# Nanobody design against a Rhodobacterales lysozyme

Target, lysozyme from Rhodobacterales (possibly one domain of the protein): MANERQLDRCLASPVEIPVNTKIAMMAWSWNVGVGAACRSTLVRKVNAGDLLGACHELPRWNRAGGRVIRGLSNRRGAERKLCLSGLG

Starting nanobody, numbered sequentially rather than by an antibody scheme: QVQLVESGGGVVQPGRSLRLSCAASGSTSNIRIMGWYRQAPGKQRELVASINLRNGRTNYADSVKGRFTISRDNSKNTMYLQMNSLKPEDTAVYYCYALVAIYLTPYGYVTDEYWGQGTQVTVSS

Predicted structure:
């Protein structure tokens, strides 16, 4: 709830994002921090109407401490599938 | 169940144009989005352009805006990428992409992604 409202503040048209795509974005933003999410290329693409490109940004968010983390990569993969399911 | 075949790649000098084609075959009625991705050696695959087949909305990477145009011909199940004012930085393998809706559940569509085999574009003097 609080994280959803914070993310919505950096989205141009939050109500026009398909439900599953929005849920994936919220789960991702919860994990990485809303501040970082709002500054991301992902959100810039959402705000430009490029939801497919935004979904494909998720796998890039797989690092901690400068290293690729398999657990994050797996999480981003699941989030990407949910994101894309909203575009069906 | 969707096959994508690219054509039109080649070697050209900077400032020249190329037109890529992607022919879709198989179960094409459920394609929702088509697009072009590219991958330069040692880099991640990136979206170049996409077109939503339900509403015609197009999107472009910042690096190609004003130079590249995506379009489609529904009668031939073919998508095109017109690439004008090519730069060496555009050198990459270009892949056709399709997002396909497979079936609907109470929780949304199940979707699959399909990729072409890629066509090389090389821009060099």

All structures and binding changes described here are computational predictions, not observations.

## Around the target's G88 and H56

Trial 1 mutates the binder's CDR2 with R54Y. The mutant should bind the target far less avidly than the parent, the best design so far. R54 hydrogen-bonds to the backbone of the target's G88, the last residue of the chain shown, and with tyrosine the model cannot place the binder reliably. A long, flexible, positive side chain suits exposed backbone oxygens, and a stiff, neutral ring may be unable to stand in for it.

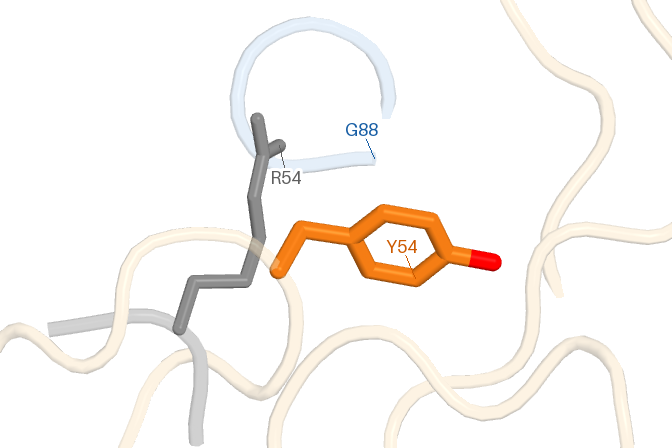
R54Y beside the target's G88, with the old side chain gray, the new one orange and target residues blue. Each close-up shows one of several predicted models, with close polar atoms joined by dashes; a bond that most other predictions lack is treated as absent in the text.

Trial 2 is Y97W, in CDR3. Per the model, it probably lowers affinity sharply. The parent's Y97 lies against L52 and H56 on a target helix, whereas the mutant has no dependable binding geometry. Tryptophan keeps the aromatic character, so the likely problem is the size or shape of its double ring.

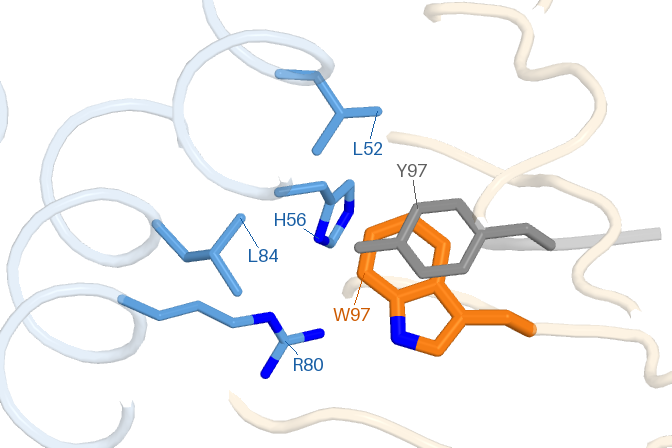
Y97W with the target's L52, H56, R80 and L84.

Trial 3 combines Y103R and Y109W in CDR3, and the resulting binder is a stronger predicted hit than the parent. Binder position 103 has no lasting contact with the target as either residue. Position 109 rests on the target's G88 both before and after. A broader ring may cover that glycine better, but the contacts do not explain the gain, and neither mutation is tested alone. Both carry forward into the new parent.

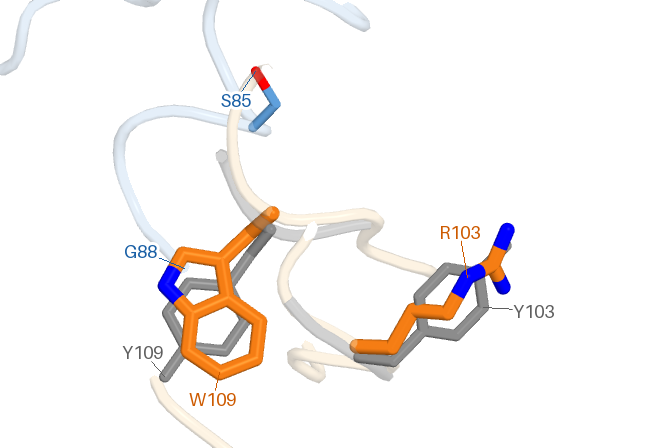
Y109W and Y103R, with the target's S85 and G88.

Trial 4 pairs R32W in CDR1 with G108L in CDR3. This variant should bind much less tightly than the parent. The binder's R32 both leans on the target's G88 and hydrogen-bonds to its backbone, while the binder's G108 only grazes the target's N20. No convincing complex emerges after the change. Losing the arginine's polar grip could be responsible, as could crowding a leucine into a place that held no side chain.

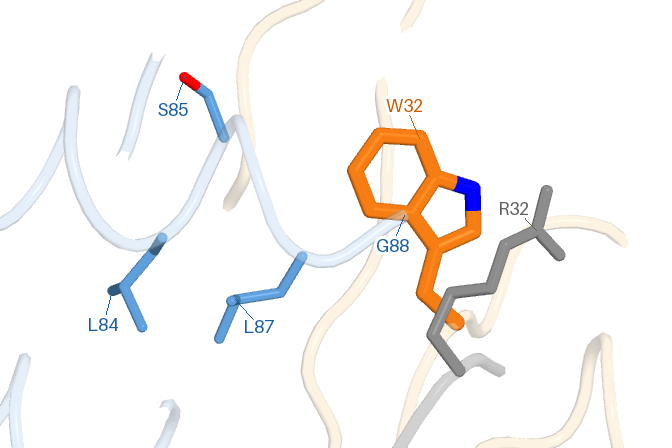
R32W with the target's L84, S85, L87 and G88.

## The CDR3 loop

Trial 5 introduces L99P and T111L. The variant probably binds far worse, according to the prediction. In the parent, the binder's L99 nestles against the target's L84 and L87, and its T111 brushes the target's L84, S85 and G88. The model finds no reliable pose for the mutant. Proline shortens the hydrophobic side chain and removes a backbone NH, which makes it a plausible cause, though T111L may contribute.

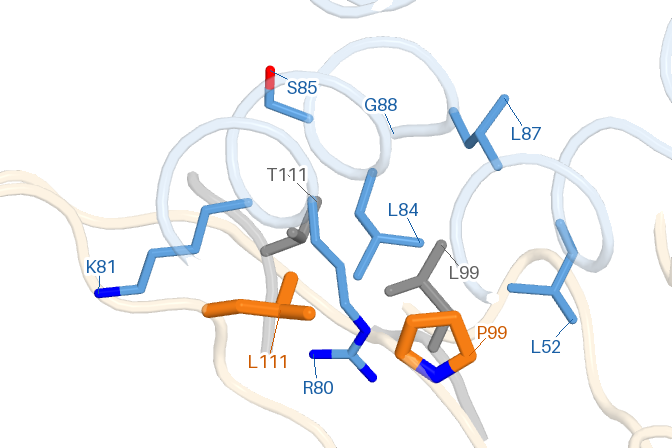
T111L and L99P laid onto the parent's pose, with the target's L52, R80, K81, L84, S85, L87 and G88.

Trial 6 checks Y107Q with G108P in silico, and the pair looks like a major downgrade. The binder's Y107 hydrogen-bonds to the target's N20 through its own backbone, with G108 next to it at the edge of contact. The mutant's placement is too uncertain to interpret. Glutamine could in principle make the same backbone bond, so one possibility is that exchanging flexible glycine for rigid proline distorts the loop.

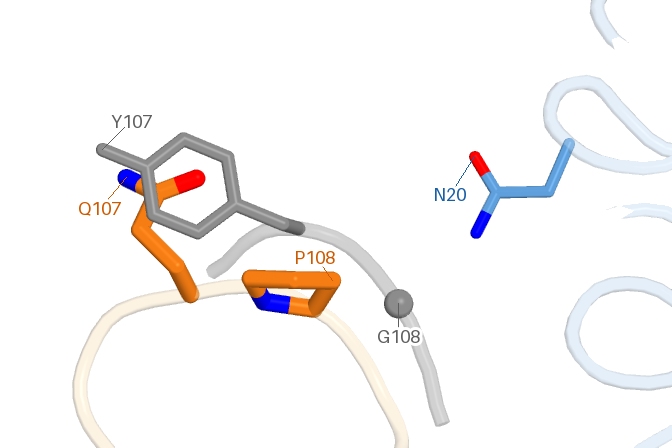
Y107Q and G108P near the target's N20.

## Contacts with the target's loops

Trial 7 makes R57G and N59K in CDR2. The mutant should bind less avidly than the parent. The binder's R57 has only a glancing contact with the target's G49, and glycine makes no steady one. The binder's N59 hydrogen-bonds to the G49 backbone and rests on the target's D50, whereas lysine merely lies against G49, forming no salt bridge with the nearby aspartate. The binder's L99 also loses touch with the target's L87. Reduced contact or a looser CDR2 could account for the decline.

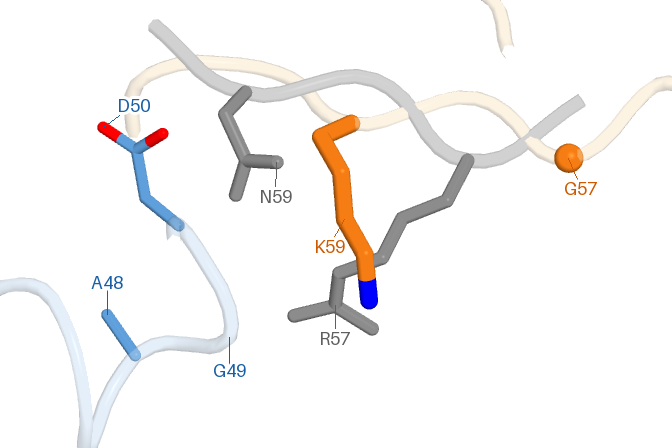
N59K and R57G with the target's A48, G49 and D50.

Trial 8 brings A101H and Y107D into CDR3. Per the model, they probably lower affinity. The binder's H101 keeps alanine's contact with the target's G88 and adds a hydrogen bond to the backbone of the target's L87. Its D107 preserves the backbone bond to the target's N20.

Elsewhere, the binder's I33 gains contact with G88, but R54 loses its hydrogen bond to G88, W109 leaves that residue and L99 leaves L87. The new bond seems to come at the cost of existing contacts, although the cost cannot be assigned to either mutation.

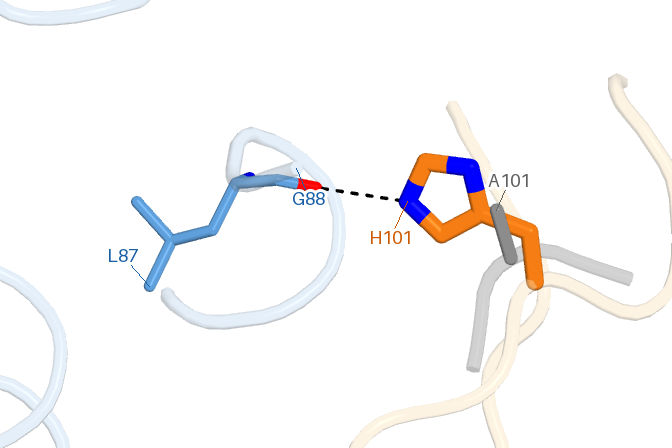
A101H with the target's L87 and G88.

## The target's leucine patch

Trial 9 is L99V, which gives a much weaker predicted hit than the parent. The binder's leucine reaches the target's L84 and L87, and with valine the model no longer settles on a complex. Valine is still hydrophobic, but it is shorter and branches next to the backbone. This single mutation suggests that reach and shape matter here as well as greasiness.

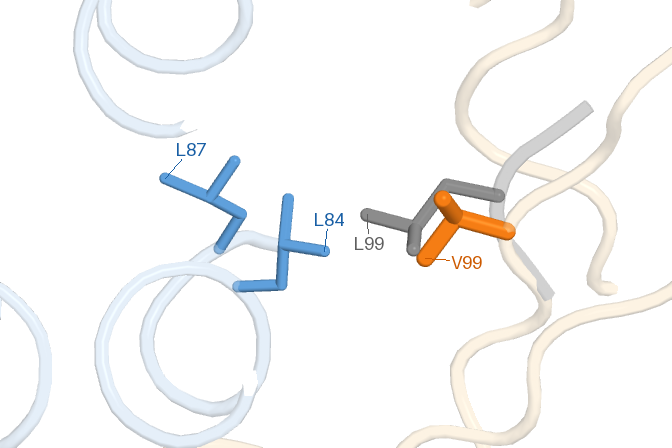
L99V with the target's L84 and L87.

Trial 10 makes Y97N. The variant should bind far less tightly than the parent. Replacing the ring that covers the target's L52 and H56 with a small polar amide leaves no trustworthy pose. Since the larger tryptophan also fares badly, the site appears to favor a ring of about tyrosine's size.

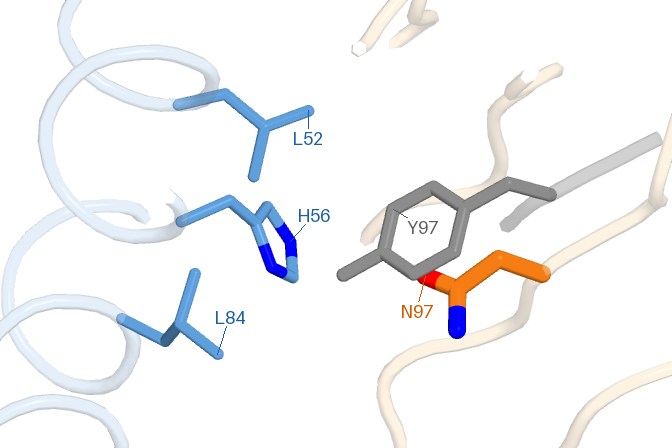
Y97N with the target's L52, H56 and L84.

Trial 11 places I33Y in CDR1. The model suggests this variant probably binds better. Tyrosine sits on the same target residues as isoleucine, L52 and L87, and its broad face may cover them more fully. The binder's N59 loses its hydrogen bond to the target's G49, so that bond appears dispensable in this setting. I33Y joins the parent.

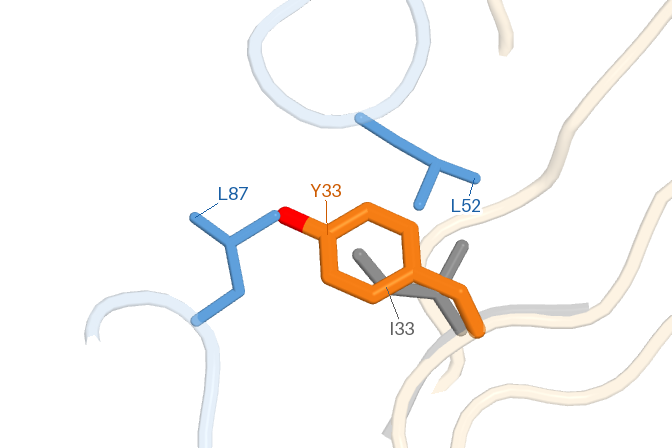
I33Y with the target's L52 and L87.

Trial 12 tests A101V and T111V, both in CDR3, and in silico they look like an upgrade. The binder's V101 stays on the target's G88, as alanine does. At binder position 111, threonine rests on the target's S85, while valine, similar in shape but with a methyl in place of the hydroxyl, rests on the target's L84.

The binder's W109 also gains a backbone-to-backbone hydrogen bond with S85 and packs against S85 and the target's G86, though the binder's L99 gives up L87. The pair may seat CDR3 more snugly against the end of this helix. Their separate effects are unknown, and both are kept.

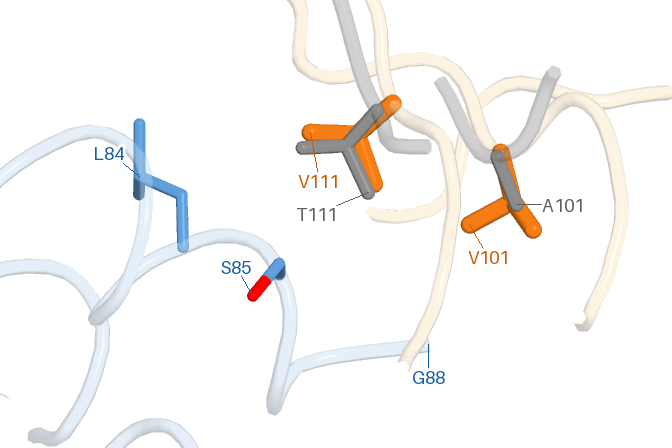
T111V and A101V with the target's L84, S85 and G88.

Trial 13 combines Y97K and L99M. The mutant should bind far less avidly than the parent. By now the binder's Y97 hydrogen-bonds to the target's H56 as well as packing on it and on L52, while the binder's L99 contacts the target's L84. The mutant cannot be docked with any confidence. Lysine removes the ring and brings charge to a largely nonpolar spot, a likely liability, but methionine's share is unresolved.

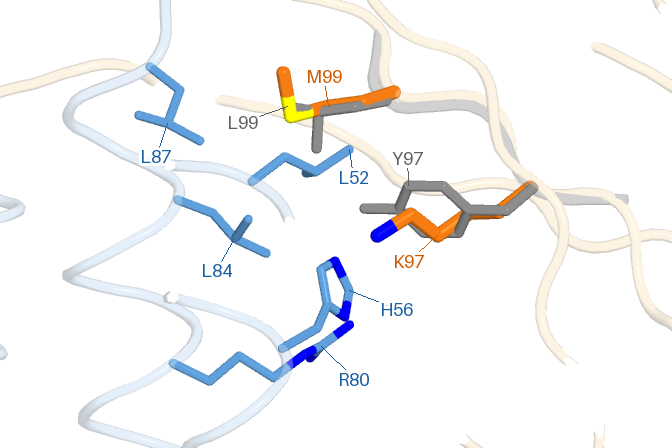
Y97K and L99M laid onto the parent's pose, with the target's L52, H56, R80, L84 and L87.

## The target's H56 and N20

Trial 14 removes a single hydroxyl with Y97F. Per the model, this probably lowers affinity. Phenylalanine still covers the target's L52 and H56 but cannot hydrogen-bond to the histidine, and the binder's framework L47 loses contact with L52. New hydrogen bonds, from the binder's Q44 and R45 to the target's R60 and from its E113 to H56, do not make up the difference. The ring seems sufficient to hold a pose, with the hydroxyl improving the fit.

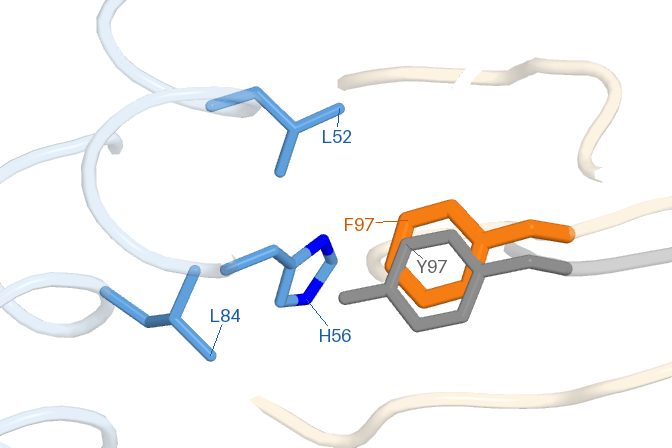
Y97F with the target's L52, H56 and L84.

Trial 15 is G108S in CDR3, and this binder is a weaker predicted hit than the parent. Glycine skims the target's N20 and S85, while serine holds no steady contact. On the binder, Y107 loses its backbone bond to N20, R32 loses its bond to the target's G88, and L47 leaves the target's L52.

In exchange, the binder's Q44 bonds to the target's R60, and its L99 and V101 touch the target's L87 and S85, respectively. Such widespread changes from so small a substitution suggest that glycine permits a loop shape that other residues disturb, consistent with the leucine and proline variants.

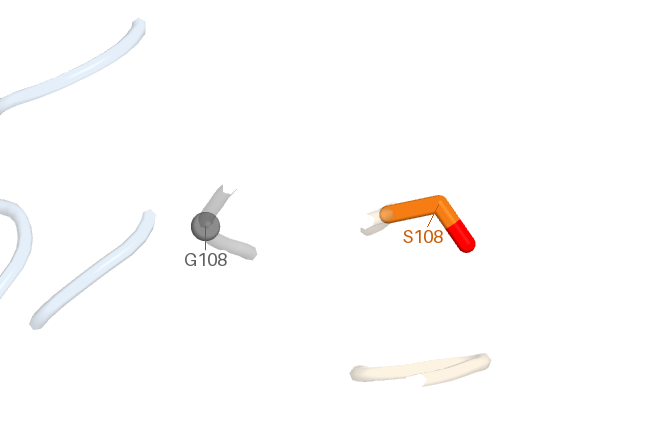
G108S with the parent laid onto the new pose and no target residue close enough to be drawn.

Trial 16 repeats Y97N on the current parent. The variant should again bind far less tightly. Asparagine replaces a tyrosine that packs on the target's L52 and H56 and hydrogen-bonds to H56, and no credible pose results. The mutations gained since trial 10 apparently cannot compensate for the missing ring.

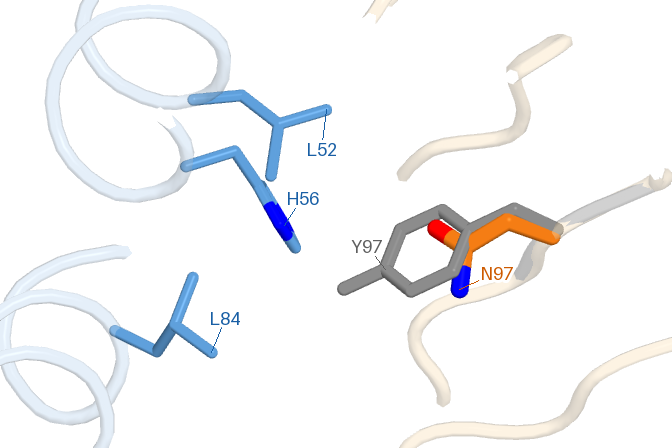
Y97N laid onto the parent's pose, with the target's L52, H56 and L84.

Trial 17 combines R32S with Y97F. This variant probably binds far worse, by the model's account. The binder's S32 still touches the target's G88, but its hydrogen bond goes to the backbone of the target's L87 instead. F97 again keeps its packing and lacks the bond to the target's H56. The binder's L47 leaves the target's L52, and its R54 gains packing on G88. Y97F alone costs less on the same parent, so the extra penalty points to R32S, perhaps because serine lacks arginine's reach and charge.

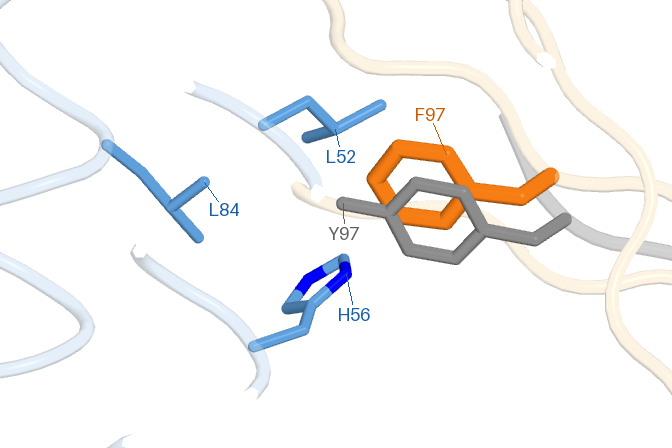
Y97F with the target's L52, H56 and L84.

## The resulting interface

The best design overall comes from trial 12 and carries I33Y, A101V, Y103R, Y109W and T111V. It is predicted to bind far better than the starting nanobody, with moderate confidence in the modelled interface.

Final sequence: QVQLVESGGGVVQPGRSLRLSCAASGSTSNIRYMGWYRQAPGKQRELVASINLRNGRTNYADSVKGRFTISRDNSKNTMYLQMNSLKPEDTAVYYCYALVVIRLTPYGWVVDEYWGQGTQVTVSS

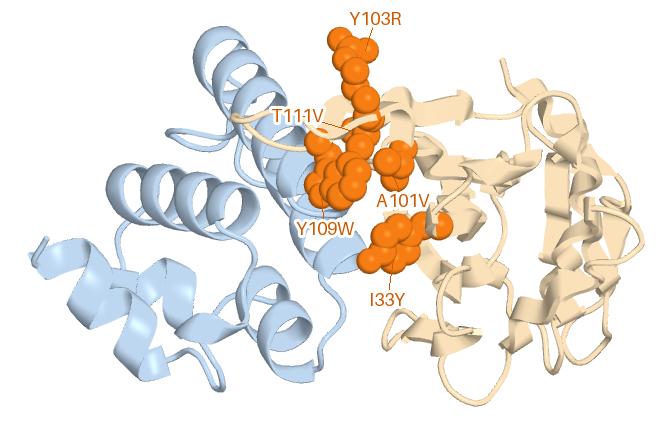
The whole final complex, with the target pale blue, the binder pale orange and side chains that differ from the start as orange spheres.

The predictions favor shape-matched hydrophobic cover for the target's L52, L84 and L87. On the binder, that means tyrosine at 33, leucine at 99 and tyrosine at 97, whose hydroxyl also bonds to the target's H56. The binder's Y37 and L47 help cover that histidine and its E113 forms a salt bridge with the target's R80, though none of these three is mutated here.

At the target's S85 to G88, the predictions favor the binder's R32 and R54 as hydrogen-bond donors, with W109, V101 and V111 packing on or beside that stretch. Those last three are supported only as members of pairs, as is R103, which makes no steady contact. A preference for arginine near G88 may partly reflect the chain ending there, and might not hold if the full protein continues.

The predictions disfavor replacing either R32 or R54, shortening L99, exchanging Y97 for any of the residues tried, or giving the binder's G108 a side chain. They also caution against gaining a new hydrogen bond at the expense of established contacts around the target's G88 and H56.